# Side-chain changes in a minibinder against the Helicobacter ATP synthase epsilon chain

The surface covered by the binder is formed by β-strands and adjoining loops of the Helicobacter ATP synthase epsilon chain. A 68-residue minibinder met it mainly through its second and third helices. All structures and binding outcomes below are computational estimates, and none was measured.

Target sequence: MEEMKVNITTPEGTIFDQEATSVTLPGIDGEFGVQYNHCDLVTLLKGGVIEIIKNDGAVELVAIDWGYAKVNAHSVDILAHGASALCGDVAQNLAKAKELLQKASMDNIGIASALYKLDKSANKA

Starting binder sequence: SKRKLSEKEIDELIEEVKEKFKDELEKNPGLGSQETRVLIFKYLREFAEKNGVEKRDAFFVGVLILFN

Modelled complex:
């Protein structure tokens, strides 16, 4: 089994620490995807939504205002300045995610894309 | 109203924090333990508040330390 370990941490603690098959990251130069055995890189993340496809096919979304990612063949480690995951109280967490994205230093197209993904996820319930 | 850290100040702060948390970081290769990560960011936040440093710079120093 070739599984990728994904960690998202903020100064207040860990937001996500699970295995995944795929992660989409809001890189400074555009969104990019990571799967197992990706080449090594360290890059800046702009405000946006991290999309995680877990091993069971479930999708998790985490909004960040900005941060950094370190990618290895078997792991993705994300240090985010601020983050909000869509789990638990979905309505409250969606509101927090939208507030975080609107405060993030990102262009209008990036904000619109992130908000679309969050609204789509929340409405699929 | 807040100031940026110079490269020299960043290097000095990295070494200070790495020495302060040396044993904890050696016990947990990579990002350190969750407790250690929180303590490092707390230390850096307190440093930034005391010295009038932008929060963005304090966070960046934490990233440099943890991503070693």
């Amino acid at each position: 089994m070739e599984e990728m370990k994904v960690n998202i941490t903020t100064p207040e603690g860990t937001i996500f620490d699970q295995e995944a098959t795929s992660v989409t990251l809001p890189g400074i130069d555009g969104e990019f995807g990571v799967q197992y055995n990706h080449c090594d890189l360290v890059t800046l993340l702009k405000g946006g939504v991290i999309e995680i496809i877990k091993n069971d096919g479930a999708v998790e979304l985490v909004a960040i205002d900005w941060g950094y990612a370190k990618v290895n063949a078997h792991s993705v480690d994300i240090l985010a300045h601020g983050a909000s995951a869509l789990c638990g109280d979905v309505a409250q967490n969606l509101a927090k995610a939208k507030e975080l994205l609107q405060k993030a230093s990102m262009d209008n197209i990036g904000i619109a894309s992130a908000l679309y993904k969050l609204d789509k996820s929340a409405n699929k319930a | 109203s807040k100031r940026k850290l110079s490269e020299k100040e960043i290097d000095e702060l990295i070494e200070e924090v790495k020495e302060k948390f040396k044993d904890e970081l050696e016990k947990n290769p990579g990002l350190g333990s969750q407790e250690t990560r929180v303590l490092i960011f707390k230390y850096l936040r307190e440093f930034a508040e005391k010295n009038g440093v932008e929060k963005r710079d304090a966070f960046f120093v934490g990233v440099l330390i943890l991503f070693n």

Each round mutated the current lead, initially the starting binder, and was compared with it. Residues are the binder's unless identified as the target's.

## Round 1

Following L31F, Q34E and R56S, the complex showed impaired predicted binding. In its loop, F31 kept leucine's contact with target D77 and also reached target N7 and L79. On helix 2, E34 hydrogen-bonded to the backbone of target T14 but lost glutamine's packing against that residue. On helix 3, S56 still touched target W66. The wider reach of F31 may not have offset the lost packing and shorter side chain elsewhere.

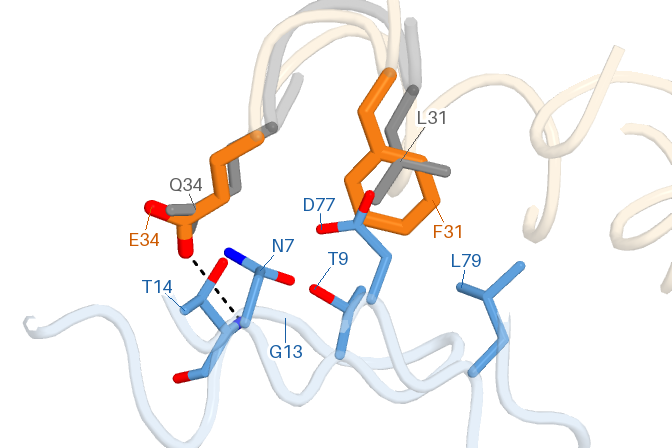
L31F and Q34E are shown near target N7, T14, D77 and L79, with old side chains gray, new ones orange and target residues blue. Here and below, any dashes link polar atoms that lie close in one sampled model; some don't hold up in repeat predictions, and the text doesn't count them.

## Round 2

The R37H/F59S/L66F variant's predicted affinity decreased sharply, and it could not be placed reliably on the target. R37 had lain against target T9 and hydrogen-bonded to target T14, while L66 had touched target L79. F59, on helix 3, had nestled among target P11, W66, Y68, L79, A80 and H81. Small, polar serine probably could not fill that space, although the other mutations may have contributed.

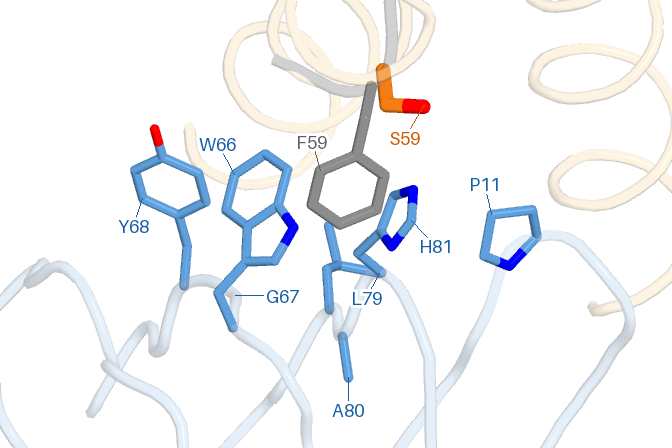
F59S is overlaid on the earlier design's pose among target P11, W66, Y68, L79 and H81.

## Round 3

If R56M, F59M and L66M were tested together, the variant would be expected to fall behind the current lead. The binder shifted, and M59 kept target P11, W66 and H81 but lost target Y68, L79 and A80. V63 also left target L79, while M66 stayed against it. Gains included a backbone hydrogen bond from M56 to target Y68 and a salt bridge from R37 to target D77, apparently too little to compensate.

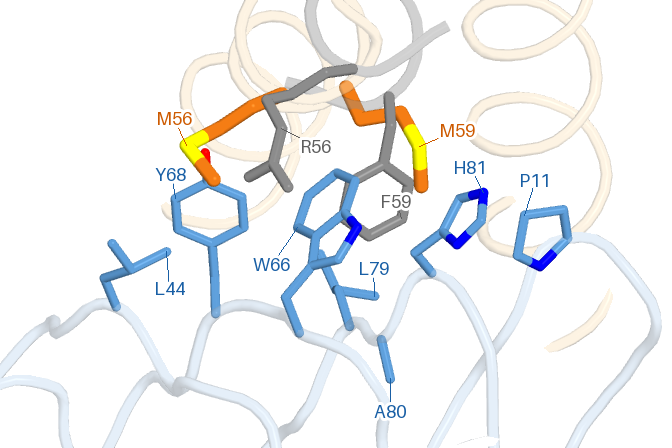
F59M and R56M are shown with target P11, W66, Y68, L79 and H81.

## Round 4

The binder with Q34L, R45F and F59M was predicted to outbind the current lead, and replaced it. On helix 2, R45 had only grazed target E12, whereas F45 lay against target P11, W66 and H81, rings well suited to an aromatic partner. L34 exchanged target T14 for target N7 and D17. M59 kept phenylalanine's contacts except target P11.

Elsewhere, R37 formed a salt bridge with target D77, V38 reached target G13 and K55 met target W66. F60 loosened from target Y68, and V63 and L66 from target L79. The new packing by F45 was a plausible source of the gain, but no mutation was isolated.

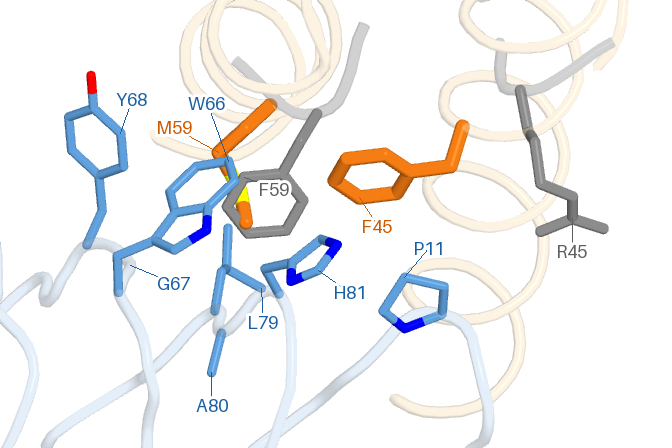
F59M and R45F are shown with target P11, W66, Y68, L79 and H81.

## Round 5

For the R56L/F60N/V63A variant, the computed verdict was a severely impaired binder. All these positions lie on helix 3. L56 only brushed target L44 and W66, where arginine had rested against the tryptophan, and A63 largely lost valine's contact with target Y68. N60 replaced a glancing contact with that tyrosine by a hydrogen bond, which seemed a poor exchange for the missing packing.

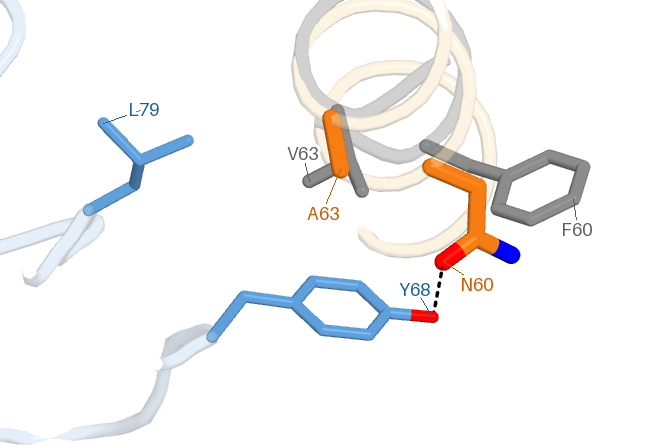
V63A and F60N are shown beside target Y68 and L79.

## Round 6

In short, L31R, V63M and F67A made predicted binding much worse, and no dependable binding geometry emerged. L31 had touched target D77, and V63 target Y68. F67, in the terminal loop, had spread across target V42, Y68, A69, K70, D77 and L79. Alanine's methyl group could hardly cover that area, making it a likely contributor to the loss.

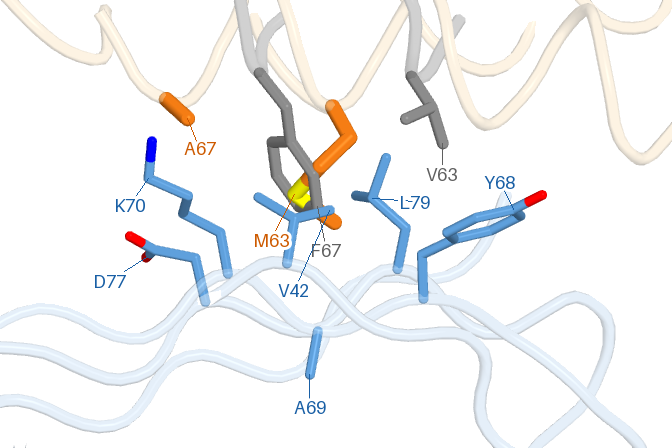
F67A and V63M are shown with target V42, Y68, K70, D77 and L79.

## Round 7

Following R56M, V63W and N68Y, the complex showed greatly impaired predicted binding, with its arrangement left uncertain. R56 had rested on target W66 and V63 on target Y68, while the terminal N68 had scarcely reached target K70. Tryptophan may have been too bulky for valine's place, although no reliable structure was available to confirm crowding.

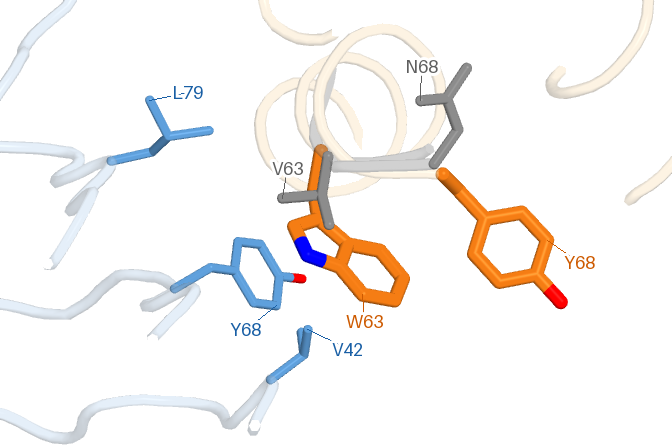
V63W and N68Y are shown near target V42, Y68 and L79.

## Round 8

The V38E/F45R variant's predicted affinity decreased steeply, and no trustworthy complex was obtained. V38, on helix 2, had sat against target T9 and G13, where glutamate would bring a charge that is costly to bury. Restoring R45 removed the ring that had met target P11, W66 and H81. Either change could have undermined the packing of this helix.

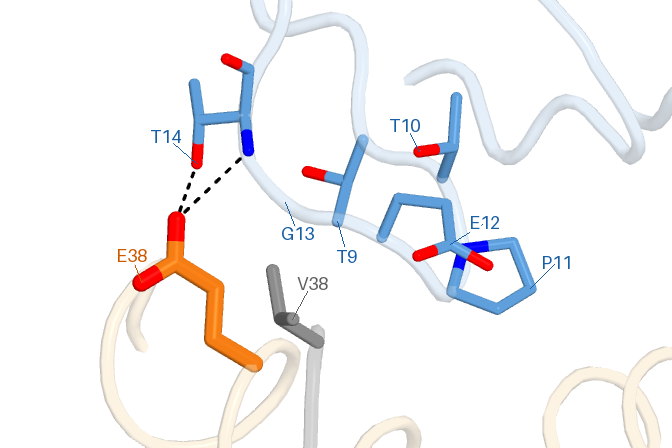
V38E is shown beside the target segment from T9 to T14.

## Round 9

If L34F, V38L and V63D were tested together, the variant would be expected to finish far behind the current lead. Its placement on the target was unresolved. The first two mutations enlarged side chains that had fitted against target N7 and D17, and target T9 and G13, respectively. The last put a charge where valine had met target Y68. Both crowding and charge burial were plausible causes.

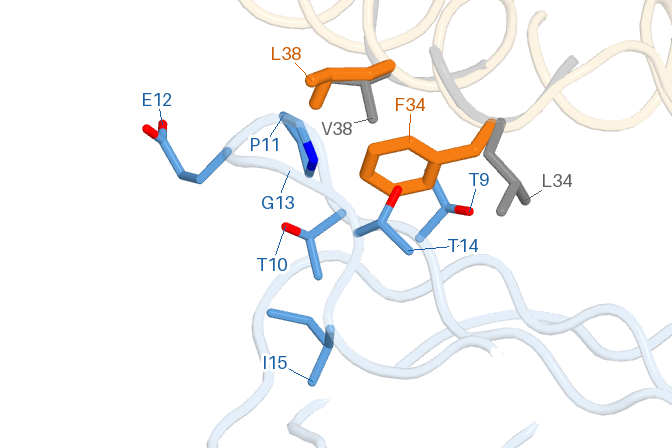
V38L and L34F are overlaid on the earlier design's pose beside target T9 through I15.

## Round 10

The binder with L34F, F41H and F67Y was predicted to underperform the current lead by a wide margin and had no well-defined position on the target. F41, on helix 2, had contacted target P11 and L79, nonpolar partners probably less suited to histidine. F34 again added bulk where leucine had met target N7 and D17, and Y67 added a hydroxyl to a broadly engaged ring.

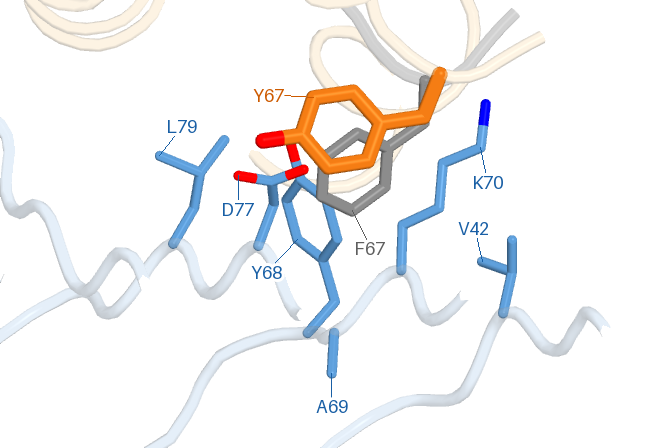
F67Y is shown with target V42, Y68, K70, D77 and L79.

## Round 11

For the F45T/F67Y variant, the computed verdict was a much weaker binder. T45 retained target P11 but no longer reached target W66 or H81. Y67 hydrogen-bonded to target K70 through its own backbone, and to the backbone of target D77, but lost target V42, Y68 and A69. F60 gained target Y68, while M59 lost target Y68 and A80. New hydrogen bonds again appeared unable to make up for reduced packing.

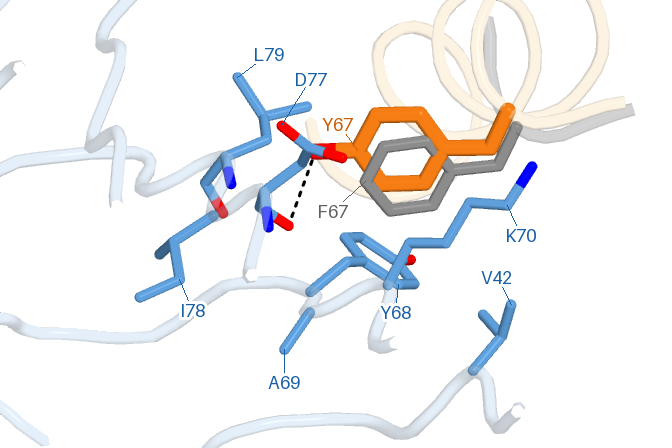
F67Y is shown among target V42, Y68, A69, K70, D77 and L79.

## Round 12

Taken together, F41R and F45W were predicted to be far worse, and yielded no credible bound arrangement. Arginine introduced a charge where F41 had met target P11 and L79. One helical turn away, tryptophan enlarged the ring that had fitted against target P11, W66 and H81. Charge, size or both may have disrupted the fit around the proline.

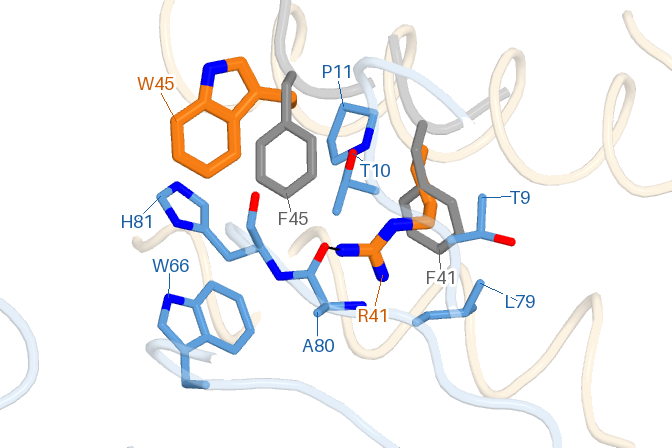
F41R and F45W are shown with target P11, W66, L79 and H81.

## Round 13

Following R56E and M59Y, the complex showed substantially impaired predicted binding. E56 still touched target W66, and Y59 kept methionine's partners while hydrogen-bonding to the backbone of target L79 and A80. L66 regained target L79, and K55 lost target W66. These contacts did not explain so large a decline. Possible costs included burying the hydroxyl and reversing the charge beside the target's tryptophan.

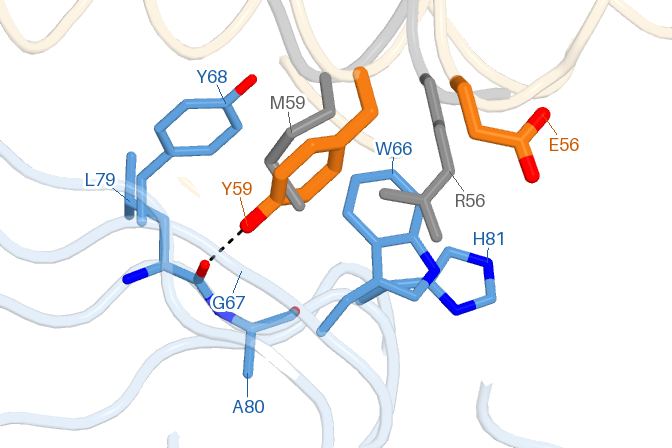
M59Y and R56E are shown with target W66, Y68, L79, A80 and H81.

## Round 14

The L31N/E54S/M59F variant's predicted affinity was roughly maintained, and the current lead was kept. N31 replaced leucine's packing against target D77 with hydrogen bonds to target K70 and D77. Loop position 54 made no stable target contact in either form. F59 recovered target P11, F60 met target Y68, and V63 and L66 met target L79, but K55 lost target W66 and H81. This balance suggested that position 59 could accommodate either phenylalanine or methionine.

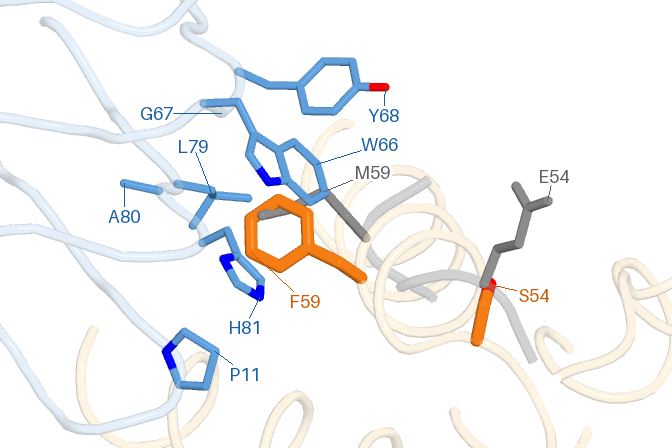
M59F and E54S are shown with target P11, W66, Y68, L79 and H81.

## Round 15

If D23E and F41L were tested together, the variant would be expected to come out far ahead of the current lead, which it therefore replaced. L41 kept phenylalanine's contacts with target P11 and L79 and added target T9 and T10. K42 also reached target P11, and L66 returned to target L79. The smaller, still nonpolar leucine may have let helix 2 settle more closely. Position 23, on helix 1, had no lasting target contact before or after, so F41L was the likelier cause, though it was not tested alone.

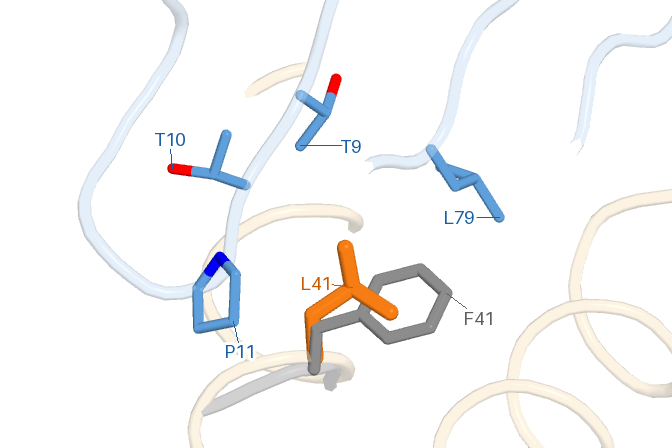
F41L is shown with target T9, T10, P11 and L79.

## Round 16

The binder with L31V, F60M and V63L was predicted to underperform the current lead. V31 lost leucine's contact with target D77 and only skimmed target K70. M60, like phenylalanine, made marginal contact with target Y68, and L63 lay against that tyrosine as valine had. The shorter reach at position 31 was the clearest change and may have contributed, with no new contact to offset it.

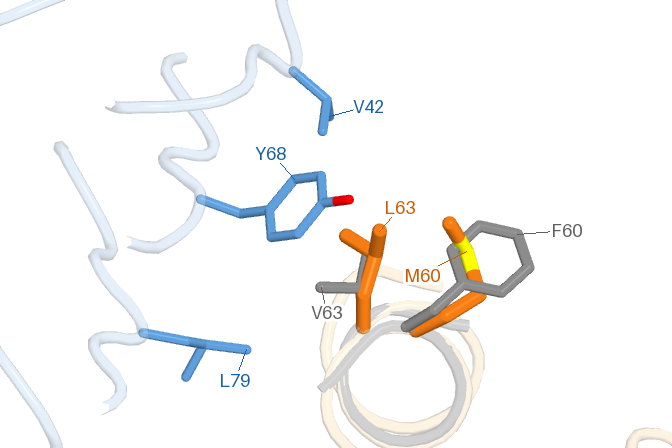
V63L and F60M are shown near target V42, Y68 and L79.

## The final design and what the target favors

The best design came from round 15 and carried D23E, Q34L, F41L, R45F and F59M. It was predicted to bind far better than the starting binder, with a confidently modelled interface.

Final binder sequence: SKRKLSEKEIDELIEEVKEKFKEELEKNPGLGSLETRVLILKYLFEFAEKNGVEKRDAMFVGVLILFN

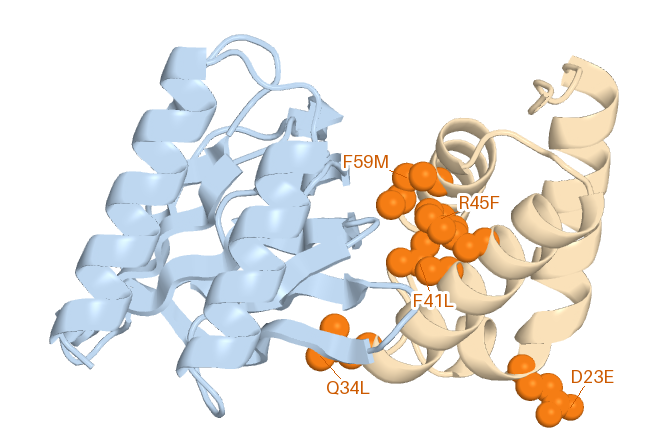
The whole final complex is shown with the target pale blue, the binder pale orange and side chains that differ from the start as orange spheres.

The predictions favored closely fitted nonpolar side chains, although every round combined mutations and individual preferences remain inferences. On helix 2, the favored set was L34 against target N7 and D17, compact V38 against target T9 and G13, L41 between target T9, T10, P11 and L79, and F45 against target P11, W66 and H81. R37 supplied a salt bridge to target D77 and a hydrogen bond to target N7.

On helix 3, the predictions favored methionine or phenylalanine at position 59, among target W66, Y68, L79 and A80, supported by R56 against target W66, V63 against target Y68 and L66 against target L79. In the loops, F67 covered target Y68 through K70, D77 and L79, while position 31 appeared to accept leucine or asparagine beside target D77.

Every variant that replaced R56, V63 or F67 was predicted to bind less well. The predictions also argued against charges at positions 38, 41 and 63, extra bulk at positions 34, 38 and 45, small polar residues at positions 45 and 59, and tyrosine at positions 59 and 67, even where it added hydrogen bonds.